# A helical minibinder for a Deinococcus Phd/YefM antitoxin

A tryptophan at the start of a short terminal helix is the most distinctive residue of this site on a type II toxin-antitoxin Phd/YefM family antitoxin from Deinococcus. The site also spans a longer helix, where a second tryptophan sits among leucines and charged residues. All structures and binding outcomes described here are computed, not measured.

Target sequence: MTTKLRSSSRKETTPTLSASEARSNFNDLVNRVQYGGERVTVTRQGKPAAVMISVADLELLERLEDRLWGDLALERLEEEKRSGTARIDWQDLKRDLGL

Starting design, a four-helix minibinder: SIEREAAAFARRLRRASETKSPEELLRMVVEFVDEHGGDAGEPVLIVLGESNPRLKEQLVDAVRAARQ

Computed backbone of the complex, before any changes:
């Protein structure tokens, strides 16, 4: 069993690997992210460059983004109703396209 | 809500734009509106205006081309 001293010393930060470490240990990296729930930062020349997250984490992020953009759209639509802004007639467009 | 569904749809349009023409994307929007009702297209355009303005421009241009 290998000691994970780097992980222990970074209890308050995300796990981090250099690009060369990530390349050399790619299968372990994927397992840590997929099964261990880790979010692993990959560095290049000592600077954060990317973060590997699970498919589940990406799906969560997309749901949160959809909520935020949906809330914005609701706010903007209320503003447009008050202003009377011209809109596309989608039913006329559907007929014009032969759909 | 329809606004959240429109946001998810806008994300799908962005991915589809990598391989599909503006005309194909416009057909996708018309189908979305047909499925969800007459106001559904506006939240899609609002989301695109904030999240992907270039794609919004391409769709608006496709609408103009279809009406000429």

Each candidate makes changes to the working design, the best binder so far, and is compared with it.

## Hydrophobic contacts along the target's helices

The first candidate combines L26I and I46E, which are predicted to destabilize the complex severely. Binder L26, in helix 2, originally rests on target L93 and L97, while I46, in helix 3, lies against target A73, R76 and L77. The candidate has no reliable pose. Burying a carboxylate on this largely nonpolar patch is a plausible cost, although neither change is tested alone.

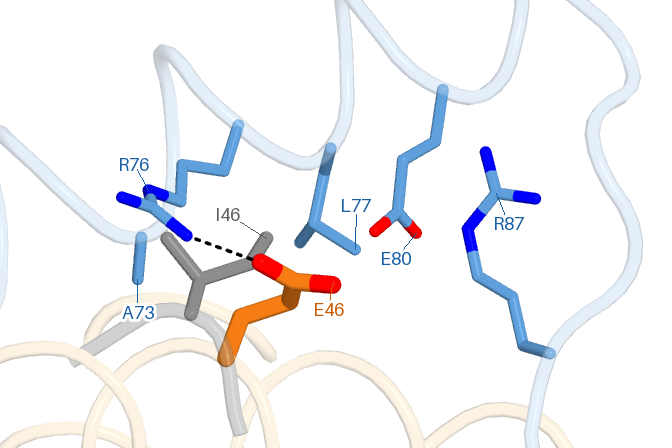
I46E near target A73, R76 and L77, with the old side chain gray, the new one orange and target residues blue. These views use one predicted model apiece and draw its polar contacts as dashes; the discussion ignores those that don't recur across predictions.

A8K, E50S and S51Y together are strongly disfavored by the calculation. Binder A8 only grazes target D66, but E50 and S51 both lie on target W69, and E50 also meets L72 and pairs with R76. Serine cannot form that salt bridge, and tyrosine may crowd the indole, but without a dependable pose these remain inferences.

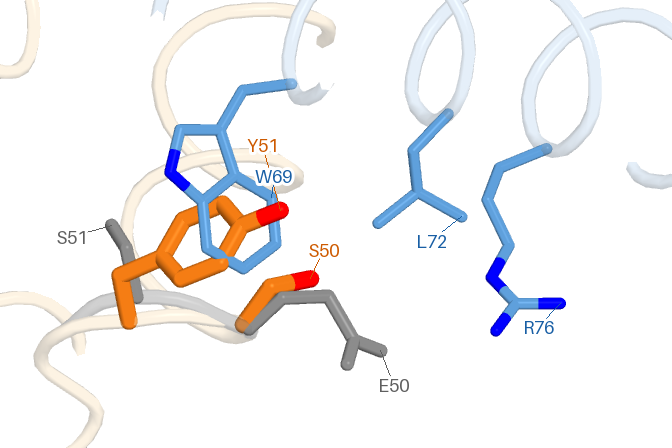
E50S and S51Y, laid onto the earlier design's pose, beside target W69, L72 and R76.

## The acidic patch opposite helix 1

With R11H, the modelled interaction gets much weaker. The binder's arginine forms salt bridges with target E62 and D66, and the histidine variant cannot be placed with confidence. A shorter, mostly neutral side chain probably cannot maintain those pairings.

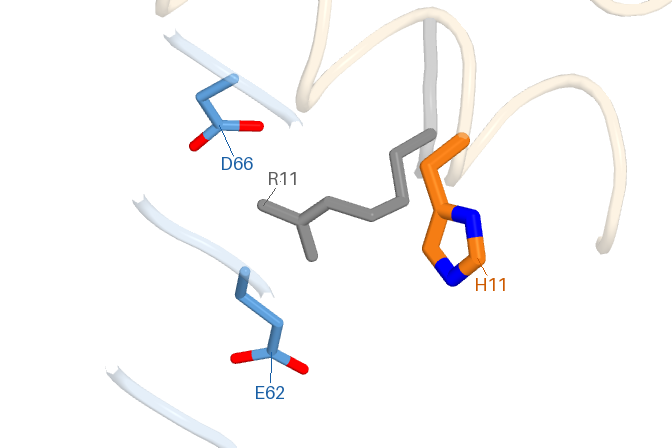
R11H opposite target E62 and D66.

R11Q is likewise predicted to be very damaging, and again yields no trustworthy pose. Glutamine can donate hydrogen bonds but carries no charge, so polarity alone seems insufficient to replace arginine in the starting design.

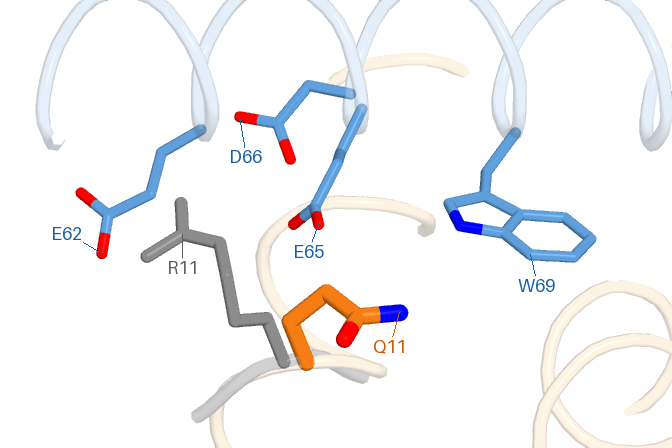
R11Q with target E62, E65, D66 and W69.

## The region around target W90

For V29P, V33K and E42N, the predicted effect is strongly negative. Both binder valines pack from helix 2 onto target W90, while E42 touches target R87 and lies near the like charge of E80. No credible pose remains to separate the causes. Proline may disrupt helix 2, and lysine brings charge to an aromatic contact.

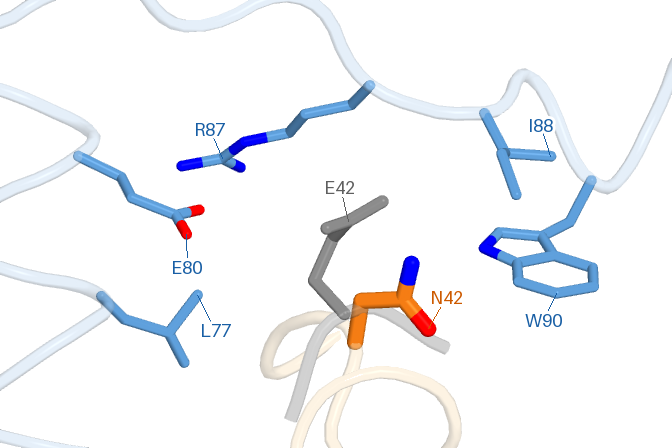
E42N, laid onto the earlier design's pose, near target E80, R87 and W90.

Pairing E42W with S51H is predicted to destabilize the complex greatly, leaving its pose uncertain. Both changes put rings into helix 3, one where glutamate meets target R87 and one where serine meets target W69. Either may be too bulky.

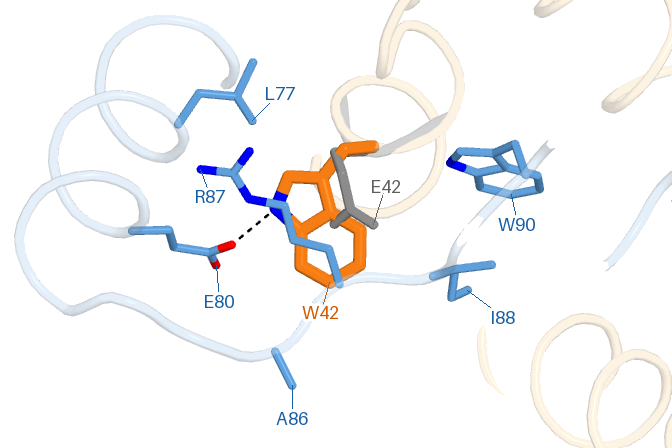
E42W among target L77, E80, R87 and W90.

E3A, V33A and E42D are jointly predicted to be advantageous, and this candidate becomes the working design. Binder D42 forms a salt bridge with target R87 and a hydrogen bond to W90, without the glutamate's close approach to E80. Binder A33 still touches target W90, and A3 keeps target G70 and L74 but gives up A73. Binder R4 also stops packing on target R67. The shorter acid appears better positioned, though the gain belongs to the set.

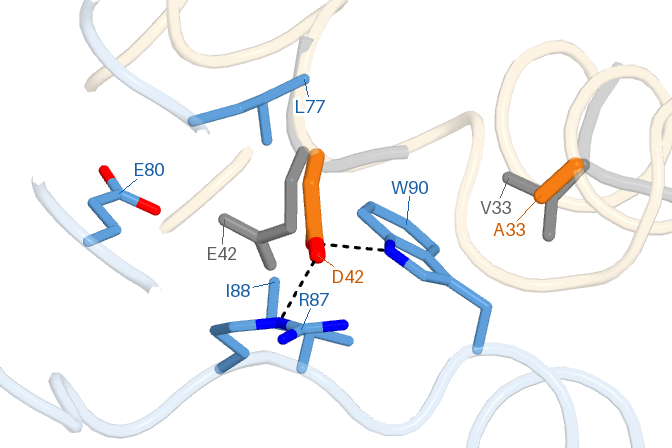
E42D and V33A with target E80, R87 and W90.

## The face around target W69

When R4E and S51T are added, the modelled interaction gets stronger, and both are carried forward. Binder R4 had faced the like charge of target R67, whereas E4 packs against it and forms a salt bridge. Binder T51 retains the serine's contact with target W69. Turning repulsion into attraction is the likelier explanation, but threonine may contribute.

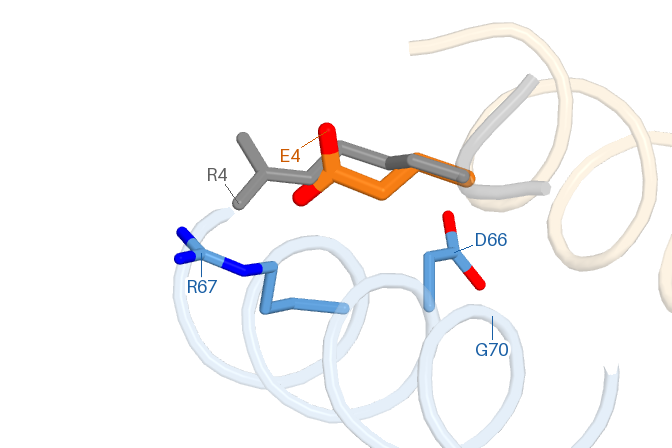
R4E beside target D66, R67 and G70.

A7D with E50Y is disfavored by the calculation. Binder position 7 still touches target D66 and W69, but now sets one aspartate against another. Binder Y50 keeps target W69 while losing L72 and the salt bridge to R76. The pairing of binder R11 with target E62 also disappears, as does the contact of P43 with target L77. Both changes plausibly worsen the charge match.

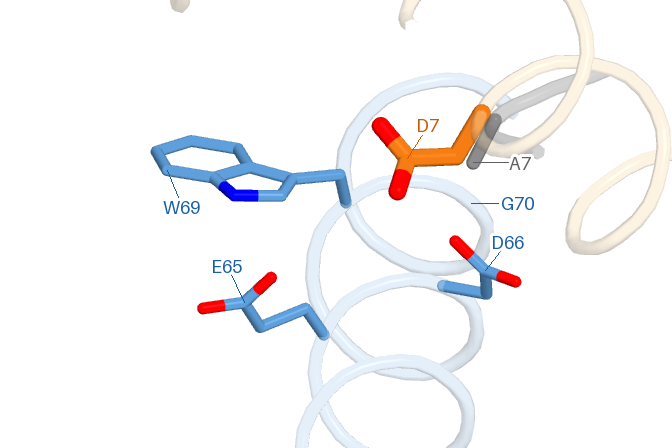
A7D near target D66, W69 and G70.

V47I is predicted to be tolerated, with no clear gain, so the working design keeps valine. The longer side chain holds target W69 and reaches A73, while binder A7 loses contact with W69. These shifts may offset each other.

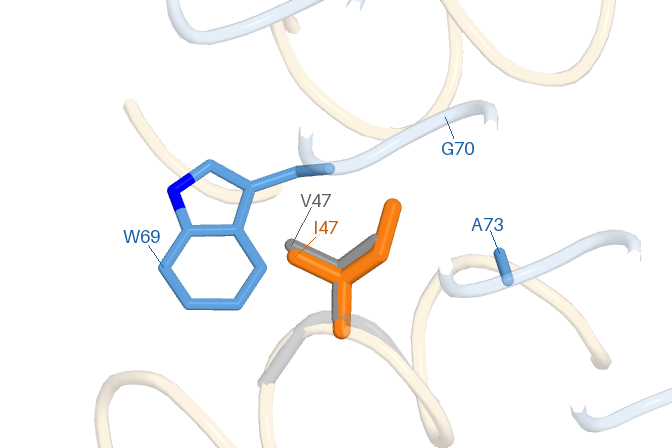
V47I against target W69, G70 and A73.

P43M is predicted to stabilize the complex and joins the working design. Proline near the start of helix 3 touches only target L77, whereas methionine extends over A73, L74 and L77. Nearby, the backbone of binder G38 gains a hydrogen bond to target W90, and binder D39 meets target L77 and pairs with K81, although binder A3 loses target L74. The flexible nonpolar chain probably covers this patch more fully and lets its neighbours settle closer.

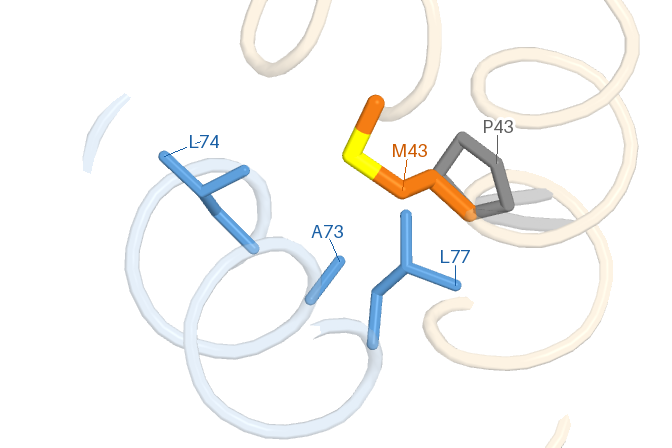
P43M over target A73, L74 and L77.

R11L leaves the modelled interaction essentially unchanged and is not kept. Leucine gives up the salt bridges to target E62 and D66 and packs on W69 instead. A positive charge is therefore not indispensable here. Nonpolar packing may compensate in a way histidine and glutamine could not, or the changes adopted since those candidates may make the loss easier to bear.

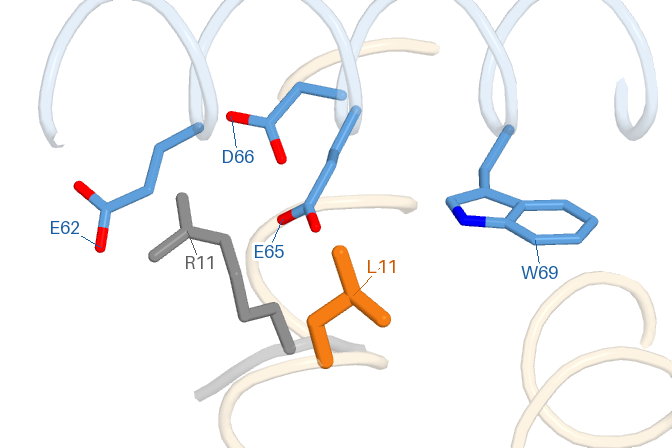
R11L with target E62, D66 and W69.

## Helices 2 and 3 across the site

A7L combined with L45D is predicted to be highly damaging. Binder L7 retains the alanine's contacts with target D66 and W69, but D45 leaves target W90 and touches I88 instead. Binder V47 loses target W69, among other shifts, and a new salt bridge from binder R67 to target D92 does not rescue the candidate. Replacing the leucine on W90 with a charge is a likely cause, though bulk at position 7 may also matter.

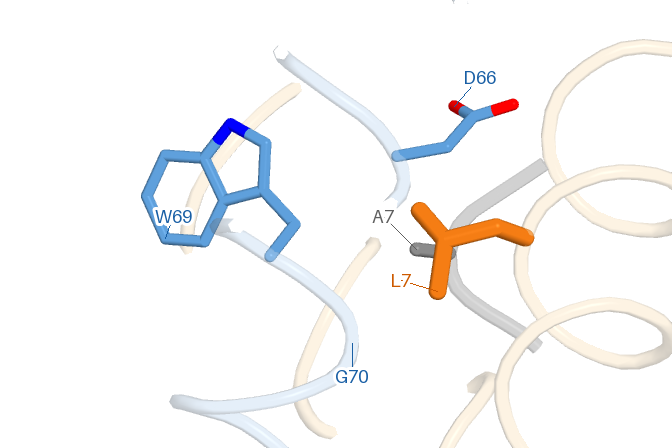
A7L beside target D66, W69 and G70.

For L26I with I46L, the predicted effect is about neutral, and neither is adopted. Binder L46 preserves the contacts with target A73, R76 and L77. Binder I26 only brushes target W90, L93 and L97, and binder A66 loses L97. Since L26I is tolerated here, glutamate at position 46 looks the likelier problem in the first candidate, although the surrounding design differs.

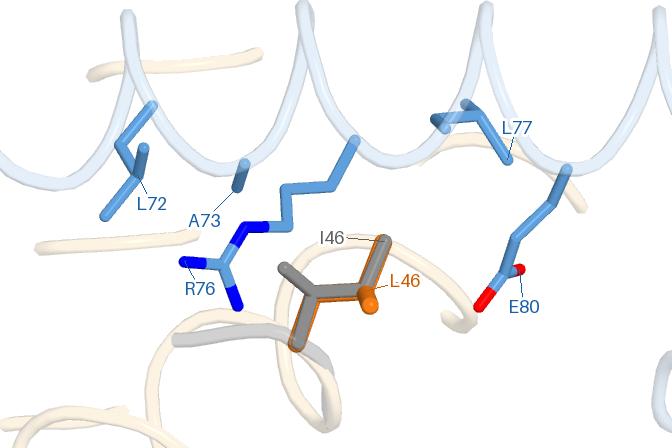
I46L against target A73, R76 and L77.

With D42P and E50G, the modelled interaction gets weaker. Binder P42 touches target W90 but lacks the aspartate's hydrogen bond to it and its salt bridge to R87. Binder G50 scarcely reaches target W69 and loses L72 and R76. The backbone hydrogen bond from binder G38 to target W90 also goes. Removing either acid could account for the decline.

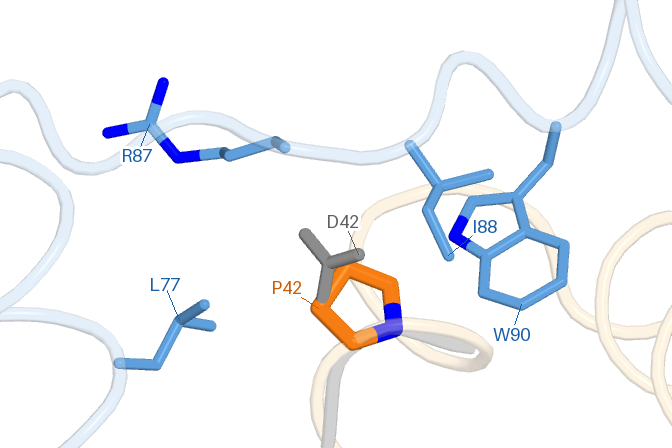
D42P near target L77, R87 and W90.

E31D makes no appreciable difference to predicted binding, and the working design stands. Neither acid at this helix 2 position makes a lasting contact with the target, which is consistent with the result.

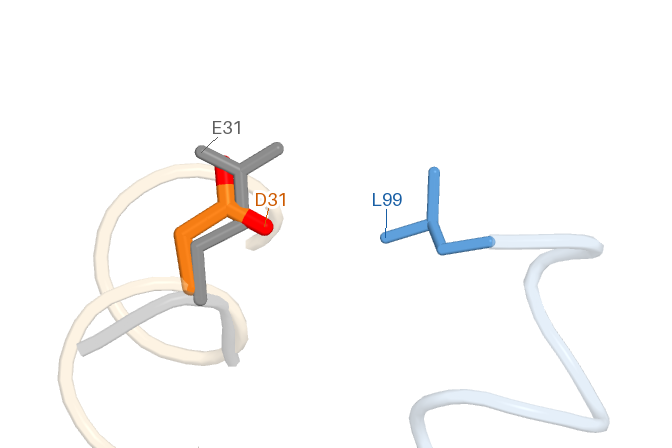
E31D with target L99.

## What the target asks of a binder

The best design carries E3A, R4E, V33A, E42D, P43M and S51T. It is strongly favored over the starting design by the calculation, and its interface is predicted with confidence.

Final sequence: SIAEEAAAFARRLRRASETKSPEELLRMVVEFADEHGGDAGDMVLIVLGETNPRLKEQLVDAVRAARQ

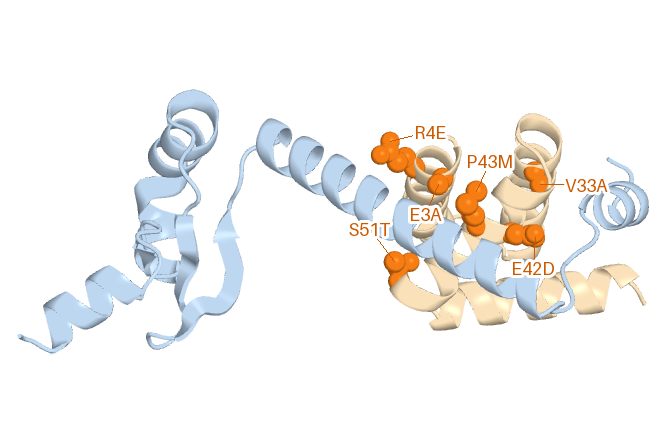
The final complex, with the target pale blue, the binder pale orange and side chains that differ from the start as orange spheres.

The predictions favor nonpolar coverage of both tryptophans and the surface between them. Binder V29, V30, A33 and L45 surround target W90, while L26, V63 and A66 cover target L93 and L97. Target A73, L74 and L77 suit methionine at binder position 43, with isoleucine or leucine alongside at 46. Target W69 accepts alanine at 7, valine or isoleucine at 47, and serine or threonine at 51.

Around this core, the predictions favor acids facing the target's basic residues: binder E4 for R67, D42 for R87 and E50 for R76, supported by D34 for K94 and D39 for K81. Binder position 11 suits arginine directed at target E62 and D66, with leucine tolerated in the improved design.

The features to avoid are histidine or glutamine at binder position 11 and, on the less certain evidence of combined changes, acids at 7, 45 or 46, rings at 42 or 51, proline or lysine on the helix 2 face that meets target W90, and loss of the acid at 42 or 50.